Scientist: A tyrosine on one helix of the addiction module toxin RelE, from a Chromatiales bacterium, stands out in the site our nanobody faces.

The target sequence is MKLSFTSRASDDVQSIARFYARLHRSLGVDFINELYRTVSHLPANPELAPRVFRAYRRLTLRRFPYYVIYRIDREANLIRIAAVFHQHRRPDDWRGRVEEPTATYKITRIAA

The starting nanobody, numbered sequentially, is EVQLVESGGGLVQAGGSLRLSCVASGITIENKFLAWYRQPPGNERDWVATIWEDSTSYADSVKGRFTVSRDNAKNTLYLQMNSLEPEDTATYYCWDFLANIWGQGTLVTVSS

Predicted structure:
């Protein structure tokens, strides 16, 4: 089973790496290496983390205060990483991201 | 189509040097999280080095001997390998982390 980052999840990673690089030259790359090490376990054990919202699961980074949001797409044989966000951010920050396609079929709720 | 193509491998005596290249097509490498991995004969792939923007990170076994760099104008990632040891014998791969794209590899054989 392979890993796939959504475009928005890739943007998350780049933004976080830039934030840490401003604090210390090596922290940007340290974050990337830790993220890779953490998610590299998922192909062999896709259900490593429990579900936290619909089909999405939340994996915790050990060295950085961030969560990885992913789901298992068994038909495509992919693990889809949808978000990487700070543990002190509200779940609504990433839940809205994964709800946007379903919200379009309820036009009256969009207008409100 | 996105491709990574490694070259520059070969046979070299211990203590020698080689420079590997990884040419990218279909993507620009400028802001990518790029890495070198190697696979010794009969073993799994081991991390060698990571580069992102101006930041680099190296496995302990290669620190001080290997240097990762890139030339954005040539869309090429490099690995300069100095003071080569027989233990460095492996197929070397370049990797785009977020796209999960691997090159085909280039074989390096270090004889004693």
């Amino acid at each position: 089973m392979k890993l796939s980052f959504t475009s928005r999840a890739s943007d998350d990673v780049q933004s976080i790496a830039r934030f840490y690089a401003r604090l210390h030259r090596s922290l940007g790359v340290d974050f990337i290496n830790e993220l890779y090490r953490t998610v590299s376990h998922l192909p062999a054990n896709p259900e490593l983390a429990p579900r936290v919202f619909r089909a999405y699961r939340r994996l915790t980074l050990r060295r950085f205060p961030y969560y990885v949001i992913y789901r298992i797409d068994r038909e495509a044989n992919l693990i889809r990483i949808a978000a990487v966000f700070h543990q002190h951010r509200r779940p609504d920050d990433w839940r809205g991201r994964v709800e946007e396609p379903t919200a379009t079929y309820k036009i009256t709720r969009i207008a409100a | 189509e996105v491709q990574l193509v490694e070259s520059g491998g070969g046979l070299v005596q211990a203590g020698g040097s080689l420079r590997l290249s990884c040419v990218a097509s279909g993507i620009t490498i400028e802001n990518k999280f790029l890495a070198w991995y190697r696979q010794p004969p009969g073993n799994e792939r081991d991390w060698v080095a990571t580069i992102w923007e101006d930041s680099t990170s190296y496995a302990d076994s290669v620190k001080g001997r290997f240097t990762v760099s890139r030339d954005n104008a040539k869309n090429t990632l490099y690995l300069q390998m100095n003071s080569l040891e027989p233990e460095d014998t492996a197929t070397y791969y370049c990797w785009d982390f977020l796209a999960n794209i691997w090159g085909q590899g280039t074989l390096v054989t270090v004889s004693s």

Colleague: That is the target's Tyr36, which meets the binder's Tyr37, Trp95 and Phe97. The site spans helices, a loop and a strand. All the structures and binding effects here are computed, not measured in a laboratory.

Scientist: Take F97Y. In CDR3, Phe97 rests against the target's Phe5, Ile32, Leu35 and Tyr36.

Colleague: Predicted binding is essentially unchanged. Tyr97 keeps Ile32 and Tyr36 and hydrogen-bonds to the target's Asn33, but leaves Phe5 and Leu35, while the binder's Tyr37 loses its packing with Tyr36. Gains and losses seem to cancel. The starting design remains the incumbent, our best so far.

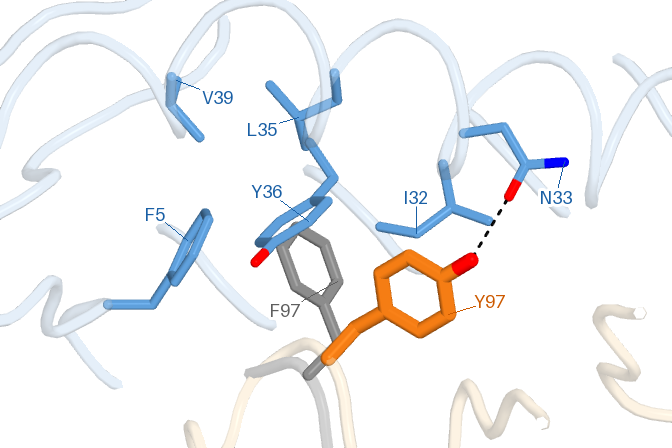
F97Y, with the old side chain gray, the new one orange, and target residues including Phe5, Ile32, Asn33 and Tyr36 blue. Each close-up shows one of several predicted models, with close polar atoms joined by dashes; the discussion ignores those that don't recur across predictions.

Scientist: What about L98D? Leu98, also in CDR3, touches the target's Phe5, Ser10 and Val13.

Colleague: It is predicted to weaken binding greatly, and no reliable pose emerges. Burying a carboxylate against this mostly nonpolar patch would probably cost too much in lost hydration.

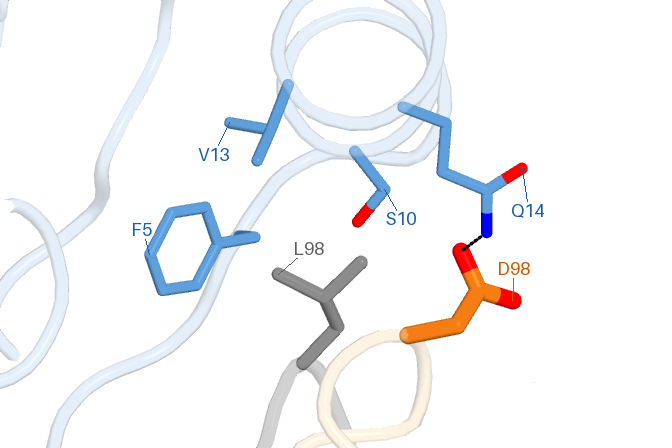
L98D beside the target's Phe5, Ser10 and Val13.

Scientist: And T50P with S55K, in CDR2? Both old residues touch the target's Val29; Thr50 also hydrogen-bonds to Asn33, and Ser55 to the backbone of Arg25.

Colleague: The mutant is far inferior by the score, and its placement is uncertain. Proline could distort the binder's strand, or lysine could repel Arg25; the pair cannot tell us which.

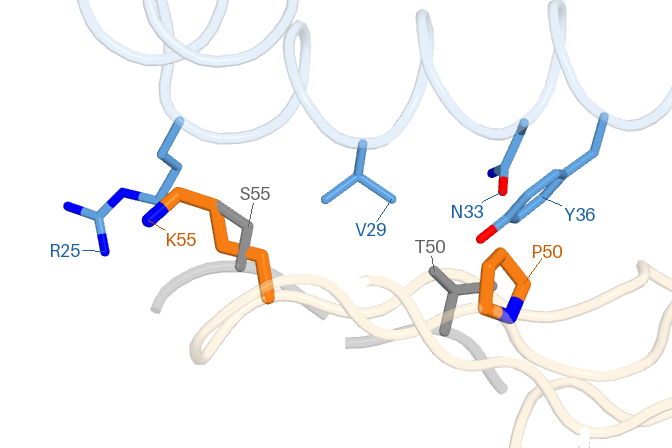
T50P and S55K near the target's Arg25, Val29 and Asn33.

Scientist: How does F33Y fare? In CDR1, Phe33 lies against the target's Gln14, Ala17 and Ile32.

Colleague: It is predicted to be severely damaging, with no trustworthy docked structure. Only a hydroxyl is added, so I infer that the ring's tip has little room or no polar partner.

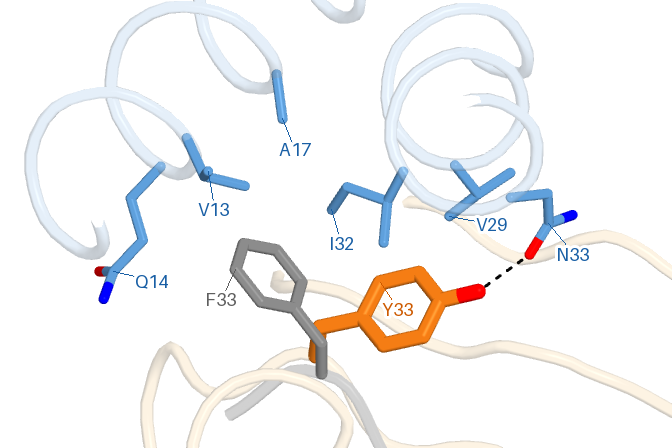
F33Y among the target's Gln14, Ala17 and Ile32.

Scientist: Consider N100V. In CDR3, Asn100 hydrogen-bonds to the backbone of the target's Leu3.

Colleague: Predicted binding is improved, and this becomes the incumbent. Val100 nestles against Leu3 and Phe5, although the binder's Phe97 loses touch with Phe5 and Leu35. Covering that hydrophobic strand is apparently worth more than the hydrogen bond.

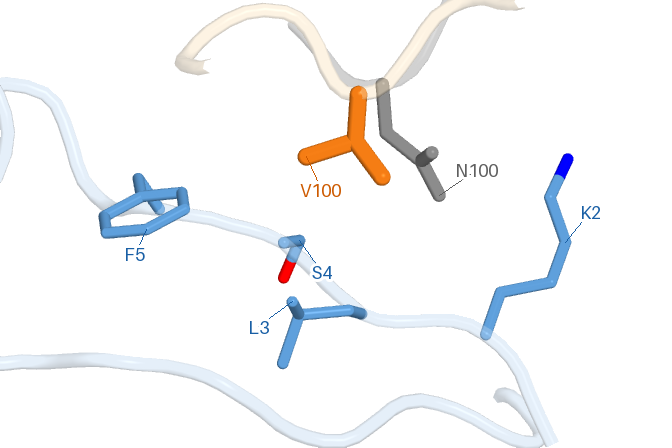
N100V beside the target's Leu3 and Phe5.

Scientist: On that background, W52F with S55V? In CDR2, Trp52 covers the target's Ala17, Arg18, Ala21 and Gly28, while Ser55 meets Arg25 and Val29.

Colleague: Predicted binding is sharply reduced, and the arrangement is unresolved. A smaller ring may cover too little, and valine cannot make serine's side-chain hydrogen bond, but neither change is isolated.

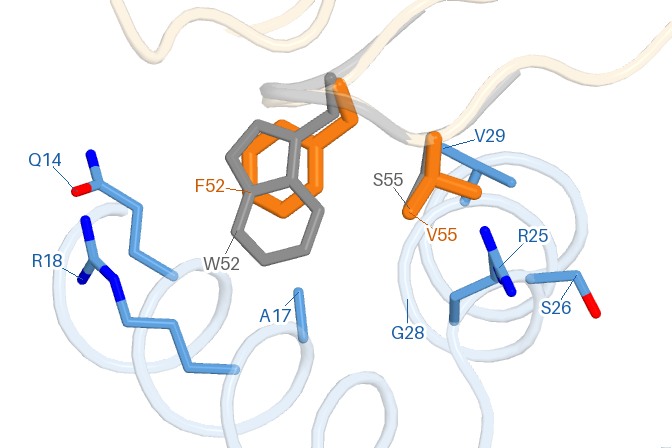
W52F and S55V laid onto the earlier pose, near the target's Ala17, Arg18, Arg25 and Val29.

Scientist: What of F33D with F97V? Phe33 now also reaches the target's Val13, and Phe97 contacts Ile32 and Tyr36.

Colleague: Together they are predicted to be very damaging, leaving no dependable pose. Stripping both aromatic rings from around Ile32 and introducing a charge plausibly undoes the hydrophobic core.

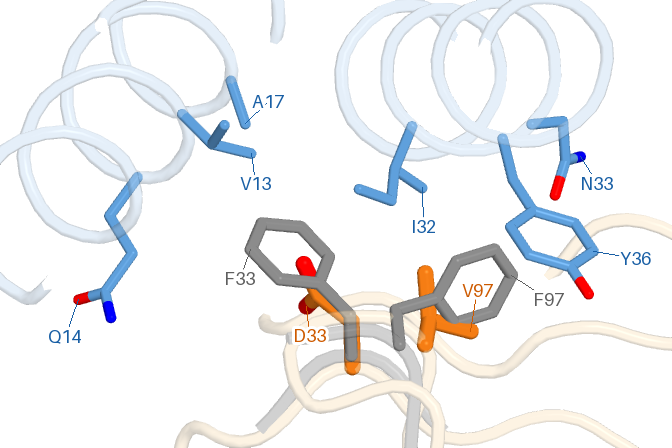
F33D and F97V laid onto the earlier pose, near the target's Val13, Ala17, Ile32 and Tyr36.

Scientist: And S57E? In CDR2, Ser57 contacts the target's Val29.

Colleague: It is predicted to be tolerated, without displacing the incumbent. Glu57 keeps Val29 and forms a salt bridge with Arg25, and the pose shifts. The binder's Lys32 and Phe33 gain contacts with Gln14, and Phe33 with Arg18, but Trp52 leaves Ala17 and Arg18, and Thr50 loses its hydrogen bond to Asn33. It looks like an even trade.

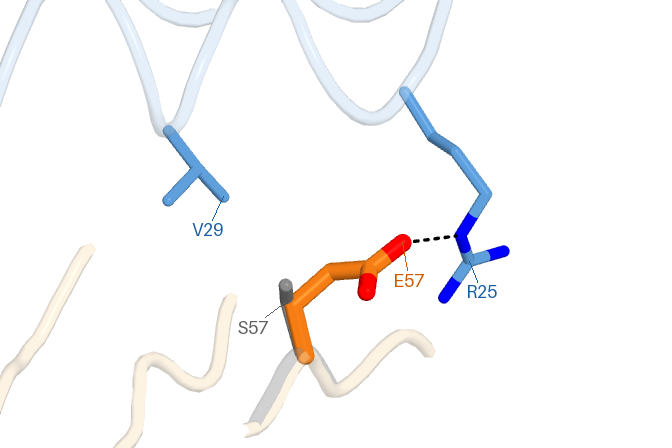
S57E by the target's Arg25 and Val29, with the old binder laid onto the new pose.

Scientist: Suppose we pair W52F with V100N. Trp52 spans the target's Ala17, Arg18, Ala21 and Gly28; Val100 covers Leu3 and Phe5.

Colleague: That is far inferior by the score. Phe52 reaches only Ala17 and Arg18, and Asn100 turns to the target's Thr108, bonding to its backbone. The binder's Phe97 regains Phe5 and Leu35, and Ser55 bonds to Val29's backbone, but reduced coverage at both changed positions probably outweighs that.

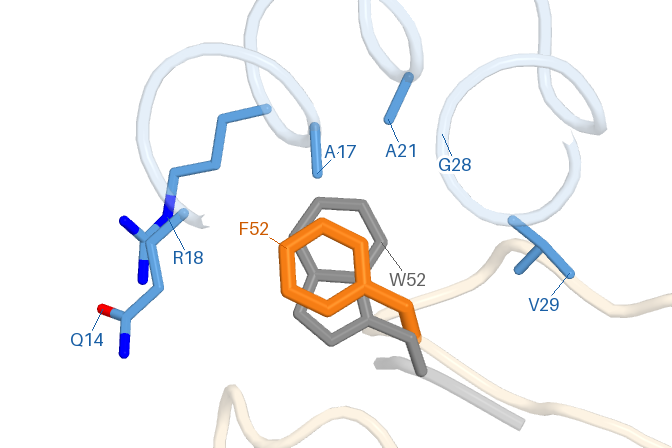
W52F near the target's Ala17, Arg18, Ala21 and Gly28.

Scientist: How about F33I with W52R? The old rings both touch the target's Ala17, with Phe33 extending to Ile32 and Trp52 to Arg18.

Colleague: The pair is predicted to weaken binding severely, and no convincing complex results. Isoleucine lacks a flat face, and arginine brings positive charge near Arg18; either could be responsible.

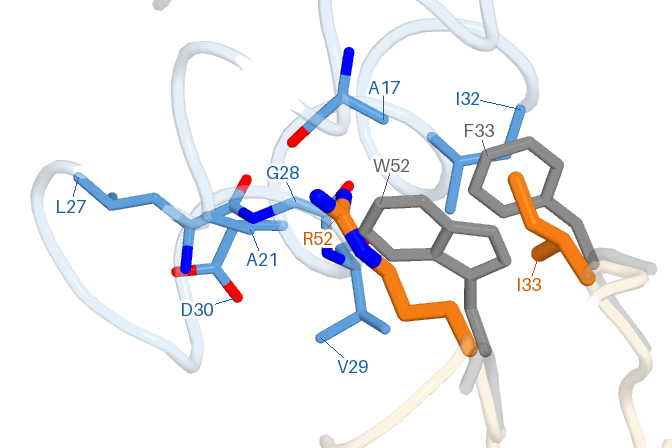
F33I and W52R laid onto the earlier pose, near the target's Ala17, Ala21, Gly28 and Ile32.

Scientist: Then F33Y with S57T? Phe33 sits among the target's Val13, Gln14, Ala17 and Ile32, and Ser57 beside Val29.

Colleague: Predicted binding is much reduced, with the pose in doubt. F33Y was predicted to be very damaging alone, so it could explain this, and we learn little about threonine.

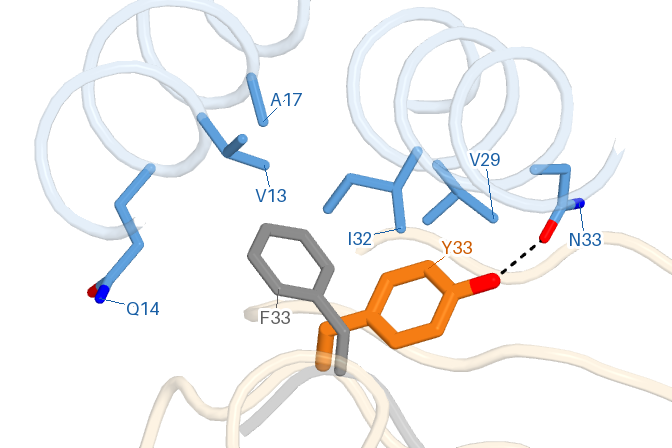
F33Y by the target's Val13, Gln14, Ala17 and Ile32.

Scientist: What does S55F with F97Y do? Ser55 meets the target's Val29 and the Arg25 backbone; Phe97 meets Ile32 and Tyr36.

Colleague: The combination is predicted to strengthen binding and becomes the incumbent, retaining Val100. Phe55 lies against Ala21 and Arg25, while Tyr97 keeps the old contacts and hydrogen-bonds to Asn33. The binder's Trp47 loses Asn33, and Trp52 loses Gly28. Both the added ring and the hydrogen bond may help. F97Y alone was neutral, but on a different background, so credit goes to the pair.

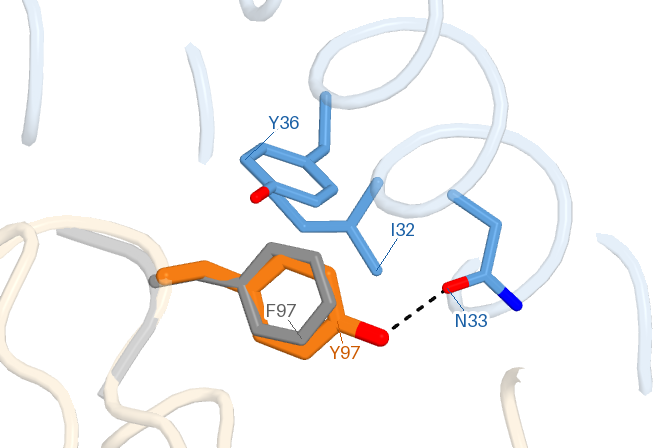
F97Y beside the target's Ile32, Asn33 and Tyr36.

Scientist: From there, Y97V? Tyr97 touches the target's Ile32 and Tyr36 and bonds to Asn33.

Colleague: It is predicted to be strongly damaging. Val97 still reaches Ile32 and Tyr36, but the hydrogen bond is gone. The binder's Trp47 regains Asn33, while Phe33 loses Val13. Valine likely fills this space much less fully than a ring.

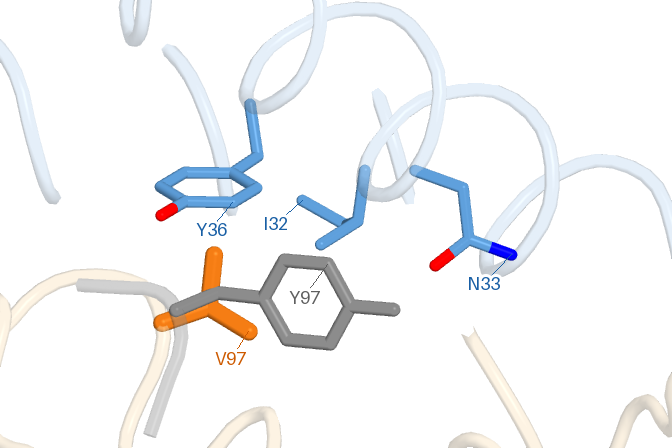
Y97V beside the target's Ile32, Asn33 and Tyr36.

Scientist: And Y97F with V100N? Tyr97 contacts the target's Ile32, Asn33 and Tyr36, and Val100 contacts Leu3 and Phe5.

Colleague: By the score, the mutant is far inferior. Phe97 contacts Phe5, Leu35, Tyr36 and Val39, abandoning Ile32 and Asn33. Asn100 touches Leu3 and bonds to its backbone, but misses Phe5. The binder's Trp52 and Phe55 gain Val29, and Trp47 gains Asn33, so the contacts alone hardly explain the drop. Phe55 is evidently insufficient without the other carried changes.

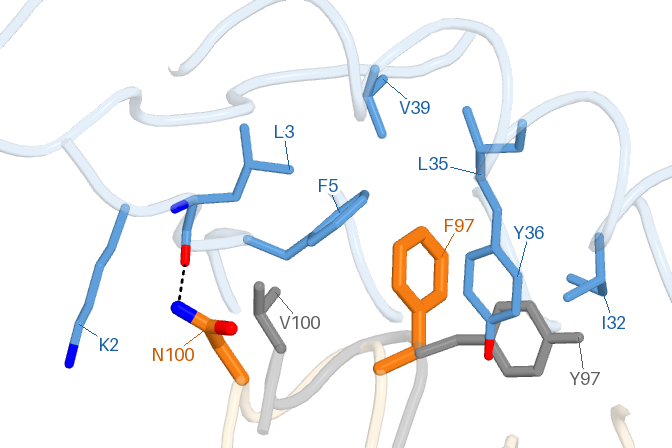
Y97F and V100N near the target's Leu3, Phe5, Ile32 and Tyr36.

Scientist: What happens with L98H? Leu98 still touches the target's Phe5, Ser10 and Val13.

Colleague: Predicted binding is greatly reduced, and the binder cannot be placed reliably. Histidine is mostly neutral but polar, so together with aspartate it suggests that this patch needs a nonpolar partner.

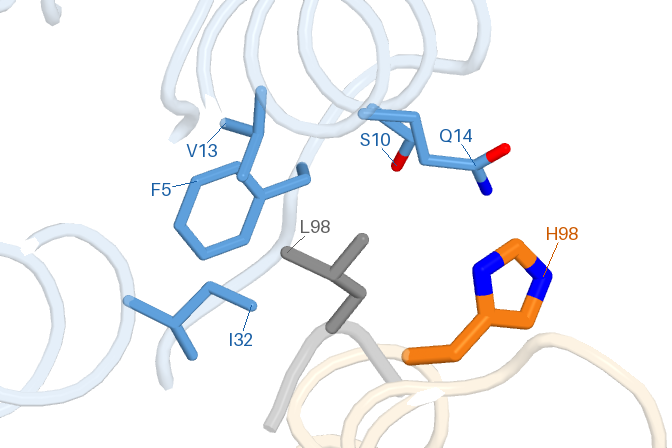
L98H beside the target's Phe5, Ser10 and Val13.

Scientist: And N31W with Y97S? In CDR1, Asn31 only grazes the target's Gln14, while Tyr97 engages Ile32, Asn33 and Tyr36.

Colleague: They are predicted to weaken binding drastically, with no settled pose. Losing the ring at 97 fits the valine result, though a bulky tryptophan might also interfere.

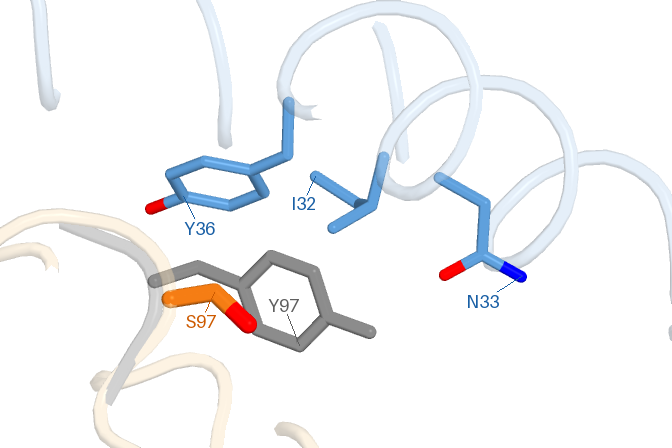
Y97S near the target's Ile32, Asn33 and Tyr36.

Scientist: Which design is best overall?

Colleague: The one carrying S55F, F97Y and N100V. It is far superior to the start by the score, and its interface is confidently modelled.

Its sequence is EVQLVESGGGLVQAGGSLRLSCVASGITIENKFLAWYRQPPGNERDWVATIWEDFTSYADSVKGRFTVSRDNAKNTLYLQMNSLEPEDTATYYCWDYLAVIWGQGTLVTVSS

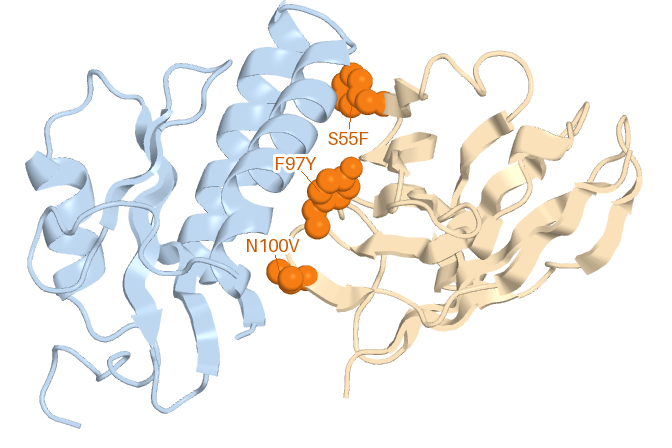
The final complex, with the target pale blue, the binder pale orange, and side chains that differ from the start as orange spheres.

Scientist: So what does this target want from a binder?

Colleague: The predictions favor broad aromatic and nonpolar coverage with a few well-placed polar contacts. They favor Phe33 against the target's Val13, Ala17 and Ile32, and Tyr97 against Ile32 and Tyr36, bonding to Asn33. Leu98 and Val100 suit the hydrophobic patch around the target's Phe5. Trp52 and Phe55 cover the stretch from Ala17 to Arg25, though both were varied only alongside other changes. The binder's Tyr37 and Trp95 against Tyr36, and Glu53's salt bridge with Arg18, remain in place but untested. Position 57 tolerates glutamate. The predictions argue against a hydroxyl on the ring at 33, polar residues at 98, asparagine at 100, and smaller side chains at 97 and probably 52.